Designing a minibinder against a thioesterase superfamily protein, change by change

The target is a thioesterase superfamily protein from Novosphingobium (the sequence may be only one domain of it). The chemical problem is a mixed surface. One part is a β-strand with backbone groups free to pair with a binder's strand, beside a helix carrying greasy and aromatic side chains. Around these sit acidic and basic residues, so a binder has to bury nonpolar surface and also match charges. The structures and the binding verdicts below all come from computation; nobody measured them.

Target sequence: MTFRTTGQIRSAHIDDTGIVFYPRYFEMLNAAVEDWFARGLGASFNSMHLDRGIGVPTVQLSAELEAPSTLGEELTILLTPGRIGRSSCCYDAVFTARGLVRLRATGTLVCMNLETRKSEPWPEDIRERMTQYLVPIV
Starting minibinder, 82 residues: QDERVVVLYFDGVLVKVEVELKDGKPKPRFELKLDEDGDISSAQSKFEKVMKEVFEYVSDVAKDPDKLSPEDLKKYLEKVNQ

Predicted structure:
Amino acid sequence: MTFRTTGQIRSAHIDDTGIVFYPRYFEMLNAAVEDWFARGLGASFNSMHLDRGIGVPTVQLSAELEAPSTLGEELTILLTPGRIGRSSCCYDAVFTARGLVRLRATGTLVCMNLETRKSEPWPEDIRERMTQYLVPIV
Amino acid sequence: QDERVVVLYFDGVLVKVEVELKDGKPKPRFELKLDEDGDISSAQSKFEKVMKEVFEYVSDVAKDPDKLSPEDLKKYLEKVNQ
Repeated sequence: MTFRTTGQIRSAHIDDTGIVFYPRYFEMLNAAVEDWFARGLGASFNSMHLDRGIGVPTVQLSAELEAPSTLGEELTILLTPGRIGRSSCCYDAVFTARGLVRLRATGTLVCMNLETRKSEPWPEDIRERMTQYLVPIV
Repeated sequence: QDERVVVLYFDGVLVKVEVELKDGKPKPRFELKLDEDGDISSAQSKFEKVMKEVFEYVSDVAKDPDKLSPEDLKKYLEKVNQ
């Protein structure tokens, strides 16, 4: 199962040749992960931080830039959670516009206790909701 | 095949950047990995800054593949500590 969200390429995000600055993809990726937690897992980053004392840092990221984006494109962003460890979660992300891939990424998130600054197990409710994304559709 | 690879360690982060020419167009890719022996909390702030600089670097490498070099990558990464 995938989590779907979108992002826009606006005039502030392009260089003088009309092609997106790649840091815009990073901003959209971060937003998509936060949106996944808030809308997909029912646990916004703000609530994780303030109410649970948990941070969700990225510890690995790889990316492949397939094609540039231009002004006015709406990107569809698909997050597909992969391996869910005791204290970690891997995911794939694909950015498309007009049916063509712009960026492919893989990331690893860690559940971090903000007081001890060490990793800790995902809360049970979050882990259960993450696992629902791994169930194959028959 | 004109593919080149740059690999650097910077403040506990492995940074690997490469560019492949497909159909005459550069297709960059990169990997960033935090060294597992580090303090996650202090390394998290630097890791996000490193990611931001690498995205900027790769954007420039896509326009000028001659920038794919250890010297140029170091210049971008040194901004993390400024």

In the starting model, the binder's strand 3 (K27 to L34) pairs with the target's strand from V59 to L65. The binder's helix 1 (I40 to K63) lies over the target's Y22, P23 and F26, and also reaches P57 and M112. Each mutant below was built on the baseline, meaning the best design so far, which at first is the starting design.

1. K27Y + F30M. Both residues sit on the binder's strand 3. K27 made a salt bridge with the target's E66. F30 paired through its backbone with the target's A63, and its ring touched A63 and L65. In this mutant, predicted recognition of the target was about equal to that of the baseline, which stayed in place. Y27 still touched E66 without the salt bridge, and M30 kept the A63 pairing but lost L65. Methionine is also nonpolar, which may be why the swap at 30 was tolerated.

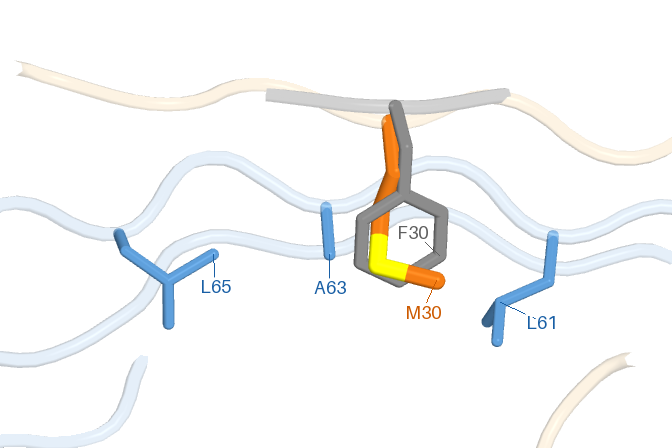
Close-up of F30M, with the old side chain in gray, the new one in orange and the target's L61, A63 and L65 in blue. Dashes in these pictures mark polar contacts in a single prediction; some don't hold up in repeat predictions, and the text doesn't count them.

2. D39G + V58H. D39, in the loop before helix 1, made only slight contact with the target's R117. V58, on helix 1, rested against the target's Y22. The interaction with the target was predicted to be greatly weakened, so the baseline stood. G39 had no steady contact, H58 only grazed Y22, and the binder's E20 came close to the target's E64, which has the same charge. Histidine is more polar than valine and may suit Y22 less well here, but the two changes can't be separated.

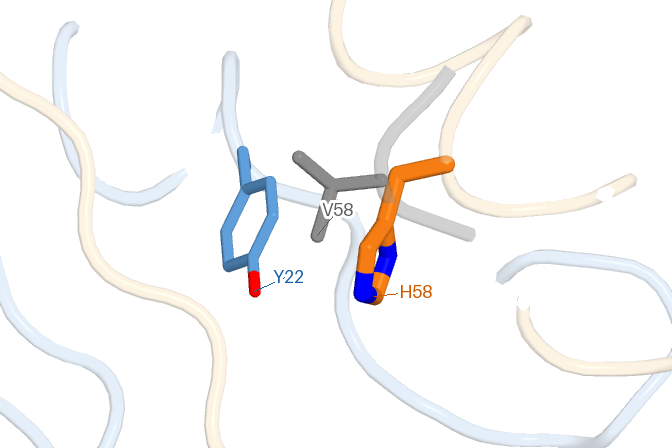
Close-up of V58H at the target's Y22, with the old binder laid onto the new pose.

3. E31A + I40F + F47W. E31, on strand 3, touched the target's S62. On helix 1, I40 touched M112, and F47 covered T58, V59 and Q60. Predicted binding deteriorated versus the baseline, which was kept. The contacts don't explain this: A31 and W47 held the same neighbors, and F40 gained V59, V110 and S119 while keeping M112. One possibility is that the larger rings were harder to accommodate, since contacts by F30 and M51 were lost elsewhere.

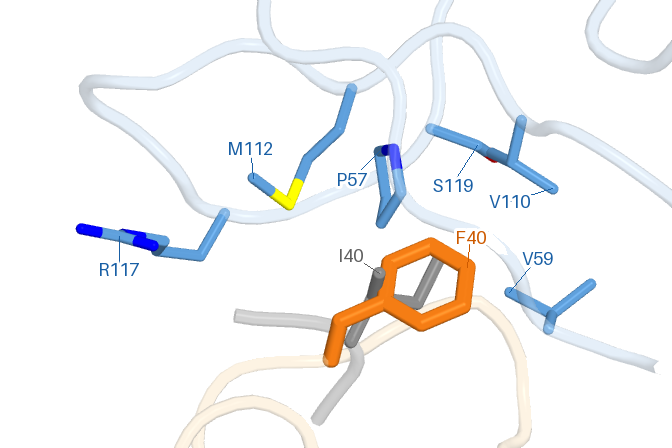
Close-up of I40F with the target's P57, V59, V110, M112, R117 and S119.

4. F30Q + F55S. F30 had the strand 3 role described above. F55, on helix 1, was buried against the target's Y22, P23, F26 and L61. Recognition of the target was predicted to be far poorer than in the baseline, which did not change. The model no longer placed either new residue reliably, so there are no new contacts to read. The likely reason is that two aromatic side chains gave way to polar ones at a greasy surface, though the pair doesn't show which loss mattered more.

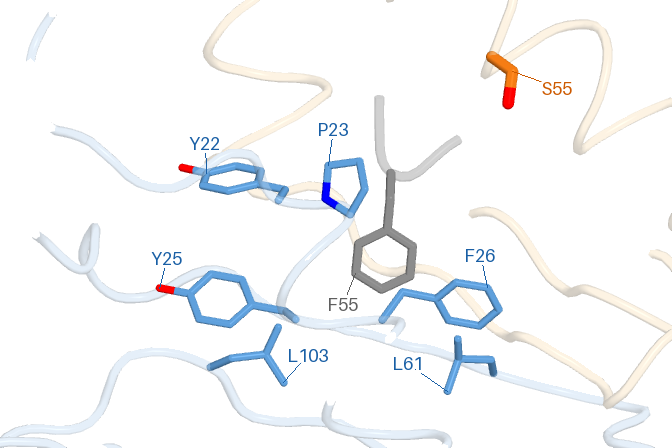
Close-up of F55S with the target's Y22, P23, Y25, F26, L61 and L103, the variant laid onto the earlier design's pose.

5. P28E + F55I. P28, on strand 3, paired through its backbone with the target's L65 and also touched it with its side chain. F55 was the same helix 1 residue as in the last mutant. The interaction with the target was predicted to be weakened, and the baseline was retained. E28 kept the backbone pairing but lost the side-chain contact, while I55 still met Y22, P23 and F26 but not L61. Isoleucine is nonpolar but smaller than phenylalanine, so less buried surface is a plausible factor, alongside the new charge at 28.

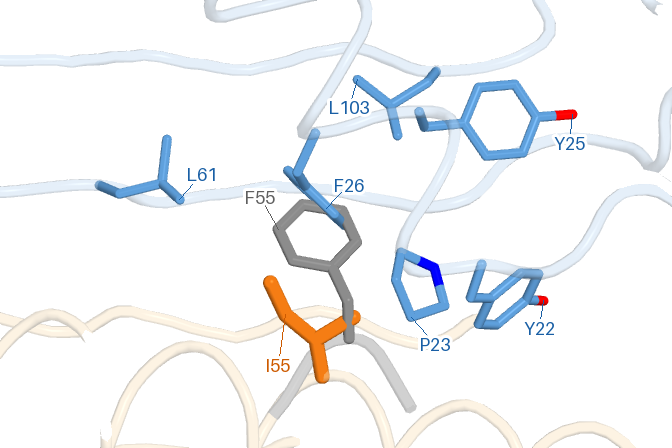
Close-up of F55I with the target's Y22, P23, Y25, F26, L61 and L103.

6. R29K + L32V. Both are on strand 3. R29 formed a salt bridge with the target's E64, and L32 paired through its backbone with L61. Predicted binding held steady versus the baseline, which remained. K29 kept the salt bridge and V32 kept the backbone pairing. Both changes were conservative, one positive residue for another and one nonpolar residue for another, which fits the flat result.

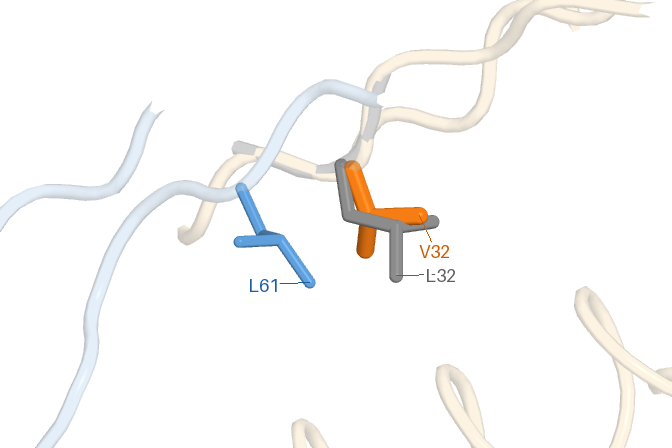
Close-up of L32V beside the target's L61.

7. R29K + E48K. R29 held the salt bridge to the target's E64, while E48, on helix 1, made only slight contact with F26. This mutant was predicted to recognize the target about as well as the baseline, which was left alone. K29 stayed against E64, this time without a salt bridge in the model, and K48 made fuller contact with F26. Position 48 seemed to accept a reversed charge, perhaps because its main neighbor, F26, is uncharged.

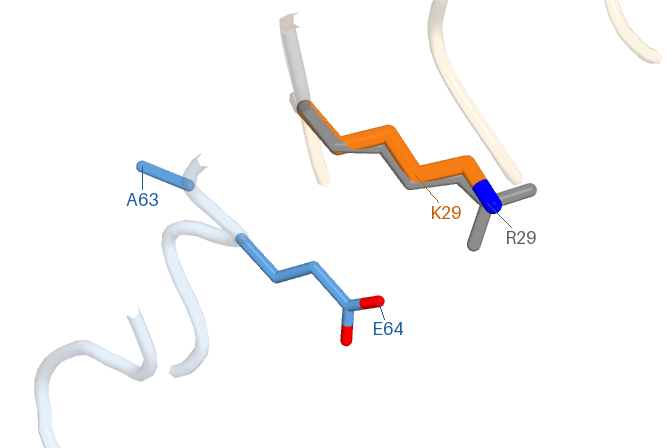
Close-up of R29K with the target's A63 and E64.

8. E48Q + S59G. Both sit on helix 1: E48 lightly touched the target's F26, and S59 rested against Y22. The interaction with the target was predicted to be preserved, and the baseline carried on. Q48 made slight contact with F26 and N30, and G59 kept only a trace of contact with Y22. The serine side chain is small, so removing it probably cost little.

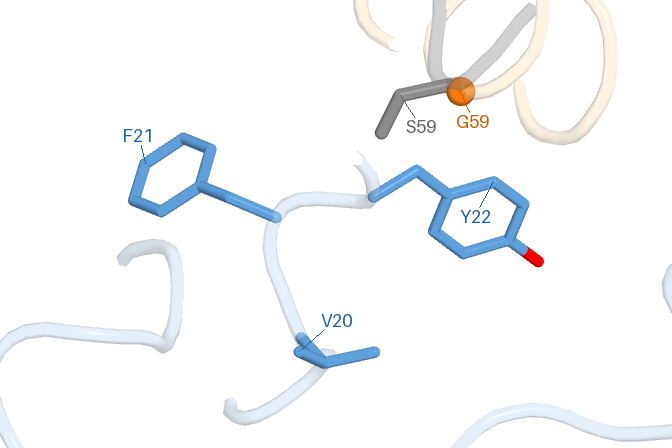
Close-up of S59G with the target's V20, F21 and Y22.

9. F30T + L32Y. These strand 3 residues both paired through their backbones, F30 with the target's A63 and L32 with L61, and F30 also touched A63 and L65. Predicted binding deteriorated sharply versus the baseline, which was kept. Neither new residue was placed reliably, so the contacts offer no detail. Threonine is smaller and more polar than phenylalanine, and tyrosine is bulkier than leucine; either could have disturbed the strand.

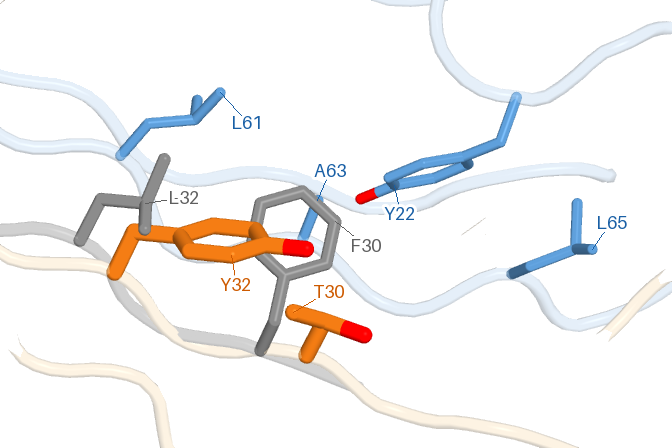
Close-up of F30T and L32Y with the target's Y22, L61, A63 and L65.

10. L34F + K63Y. L34, on strand 3, paired through its backbone with the target's V59 and touched its side chain. K63, on helix 1, made a salt bridge with D15. Recognition was predicted to be far poorer than in the baseline, which stood. F34 kept both V59 contacts, while Y63 gave up D15 and touched I19 instead. The binder's D39 gained a salt bridge with R117, which evidently did not compensate. Losing the charge pair at D15 is a reasonable suspect, but L34F can't be cleared.

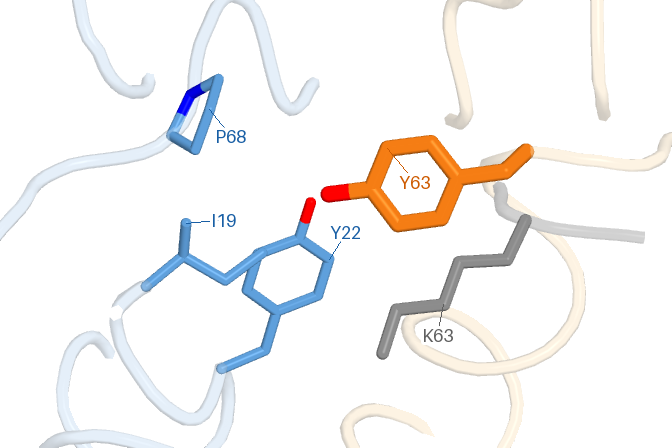
Close-up of K63Y with the target's I19, Y22 and P68, the old binder laid onto the new pose.

11. E31L + Q44S + F55L. E31, on strand 3, touched the target's S62. On helix 1, Q44 touched P57, and F55 covered Y22, P23, F26 and L61. The interaction with the target was predicted to be about as strong as before, and the baseline didn't move. L31 touched Q60 and S62, S44 kept P57, and L55 kept all its neighbors but L61. Leucine is still a sizeable nonpolar residue, which may be why the change at 55 was tolerated.

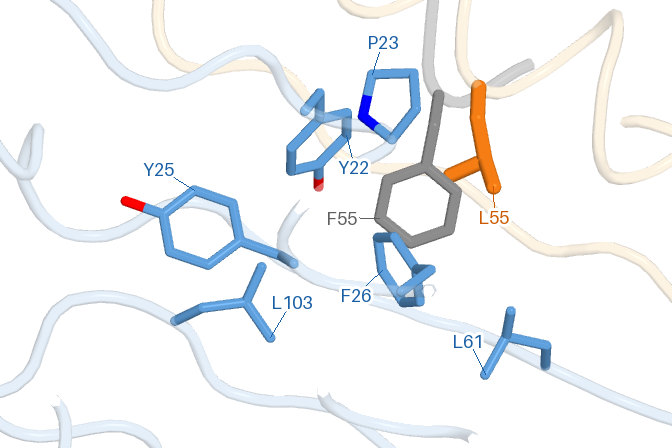
Close-up of F55L with the target's Y22, P23, Y25, F26, L61 and L103.

12. L32E + E56T. L32, on strand 3, paired through its backbone with the target's L61. E56, on helix 1, touched P23. Predicted binding deteriorated heavily versus the baseline, which was retained. E32 still made the backbone pairing, and T56 moved to F21. A charge in place of a nonpolar side chain at 32 is the likelier problem, though E56T came with it.

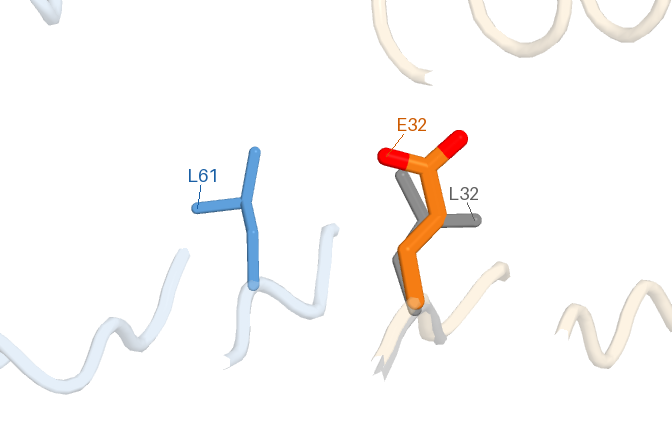
Close-up of L32E beside the target's L61.

13. L34V + Q44V + E48V. L34, on strand 3, paired with and touched the target's V59. On helix 1, Q44 touched P57, and E48 lightly met F26. Predicted recognition was poorer than in the baseline, which stayed put. All three valines kept the contacts of the residues they replaced, so the local picture doesn't account for the drop. Elsewhere, F55 lost L61 and M51 lost T58.

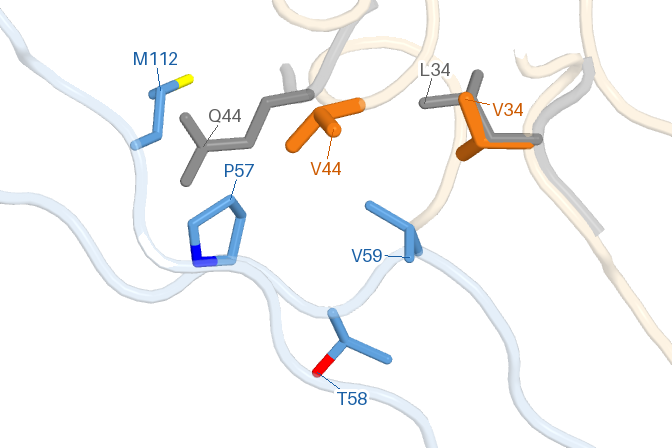
Close-up of Q44V and L34V with the target's P57, T58, V59 and M112.

14. F30I + L32V. F30, on strand 3, paired through its backbone with the target's A63 and touched A63 and L65; L32 paired with L61. The interaction with the target was predicted to be strengthened, and this mutant became the new baseline. Both backbone pairings survived, but I30 no longer made side-chain contact with A63 or L65, so the contacts don't explain the gain. L32V had been neutral alongside R29K, which hints that F30I, or the pairing of the two, mattered.

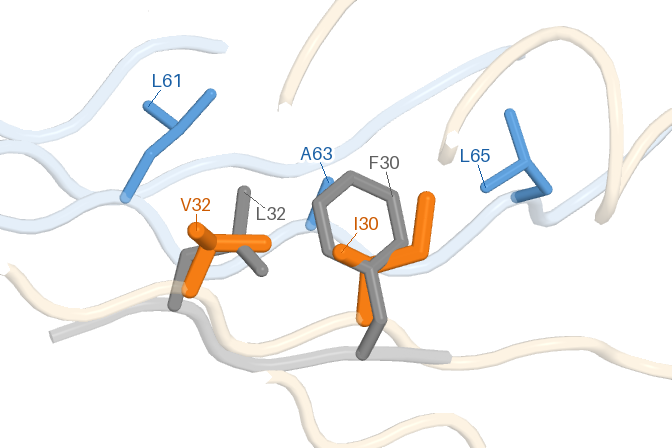
Close-up of F30I and L32V with the target's L61, A63 and L65.

15. L34V + D39K + S42D. L34 paired with and touched the target's V59, D39 in the loop made slight contact with R117, and S42 on helix 1 had no steady contact. Predicted binding held about steady versus the new baseline, which was kept. V34 preserved both V59 contacts, while K39 and D42 touched nothing steadily. Valine and leucine are both nonpolar, consistent with little change at 34.

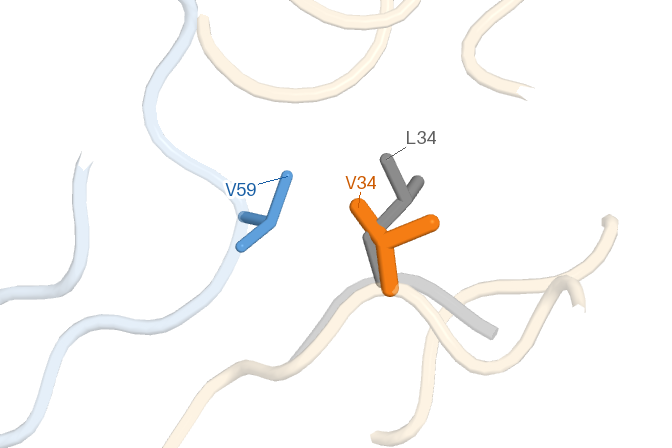
Close-up of L34V against the target's V59.

16. S42D + Q44M + F47M. All three are on helix 1. S42 had no steady contact, Q44 touched the target's P57, and F47 covered T58, V59 and Q60. Recognition of the target was predicted to improve over the baseline, and this mutant replaced it. M44 touched both P57 and M112, while M47 kept only V59. D42 still touched nothing. A nonpolar side chain at 44 probably suits P57 and M112 better than polar glutamine, but the share of each change is unknown.

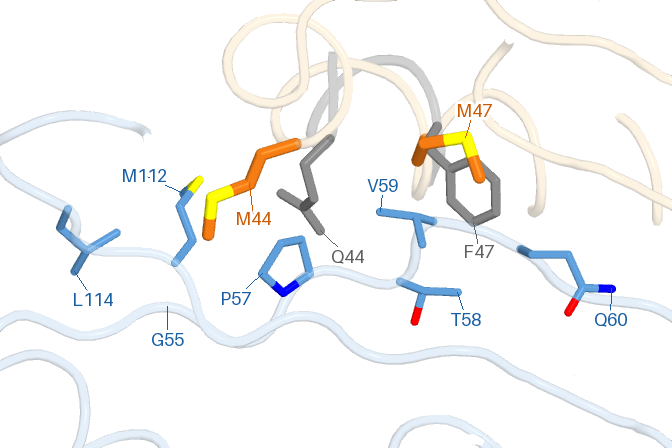
Close-up of F47M and Q44M with the target's G55, P57, T58, V59, Q60, M112 and L114.

17. E31S + S41G + F55E. E31, on strand 3, made slight contact with the target's Q60, L61 and S62. On helix 1, S41 touched R117, and F55 covered Y22, P23, F26 and L61. The interaction was predicted to be greatly weakened, so the baseline held. The whole pose shifted. S31 hydrogen-bonded to S62, G41 lost R117, and E55 met F21 and Y22, with a side-chain hydrogen bond to Y22's backbone. E55 also sat near D15, and like charges there, plus the lost aromatic ring, are the probable trouble.

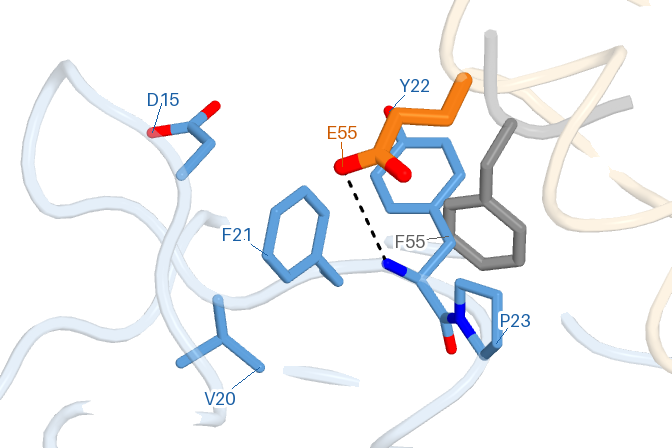
Close-up of F55E with the target's D15, V20, F21, Y22 and P23, the old binder laid onto the new pose.

The best design overall was therefore mutant 16, which differs from the start by F30I, L32V, S42D, Q44M and F47M.

Final minibinder: QDERVVVLYFDGVLVKVEVELKDGKPKPRIEVKLDEDGDISDAMSKMEKVMKEVFEYVSDVAKDPDKLSPEDLKKYLEKVNQ

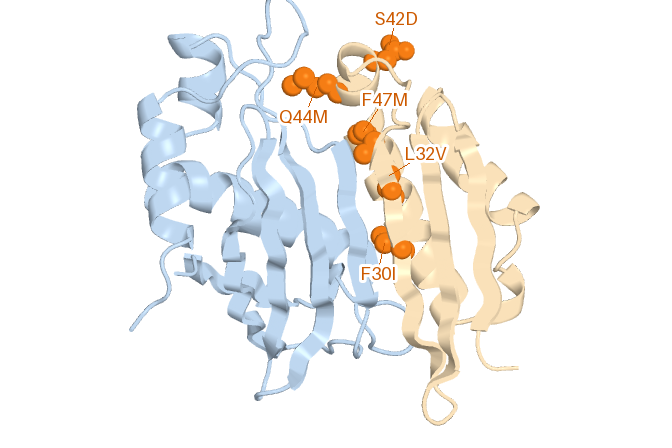
The whole final complex, target in pale blue and binder in pale orange, with side chains that differ from the start shown as orange spheres.

What does this target want? The predictions favor a binder strand that pairs with the target's V59, L61, A63 and L65 and carries nonpolar side chains at 30, 32 and 34. Isoleucine at 30 with valine at 32 came out best. Methionine at 30 and valine at 34 were tolerated in some company, while the mutants with Q or T at 30, or Y or E at 32, all fell far behind.

On the helix, position 55 is the anchor over the target's Y22, P23 and F26. The predictions favor phenylalanine there, with leucine a workable substitute; isoleucine appeared in a weaker mutant, and serine and glutamate in much weaker ones. Methionine at 44 and 47 arrived with the second improvement, so credit them jointly.

For charge, a positive residue at 29 suits the target's E64, and lysine at 63 suits D15, though the only test of 63 also changed 34. K27 pairs with E66, but tyrosine there cost nothing noticeable. Position 48 was forgiving of K and Q.

What to avoid, on these predictions, is polar or charged side chains at the buried positions 30, 32 and 55, and negative charge near D15. Most changes were tested in company, so treat each single-residue lesson as a lead to test alone.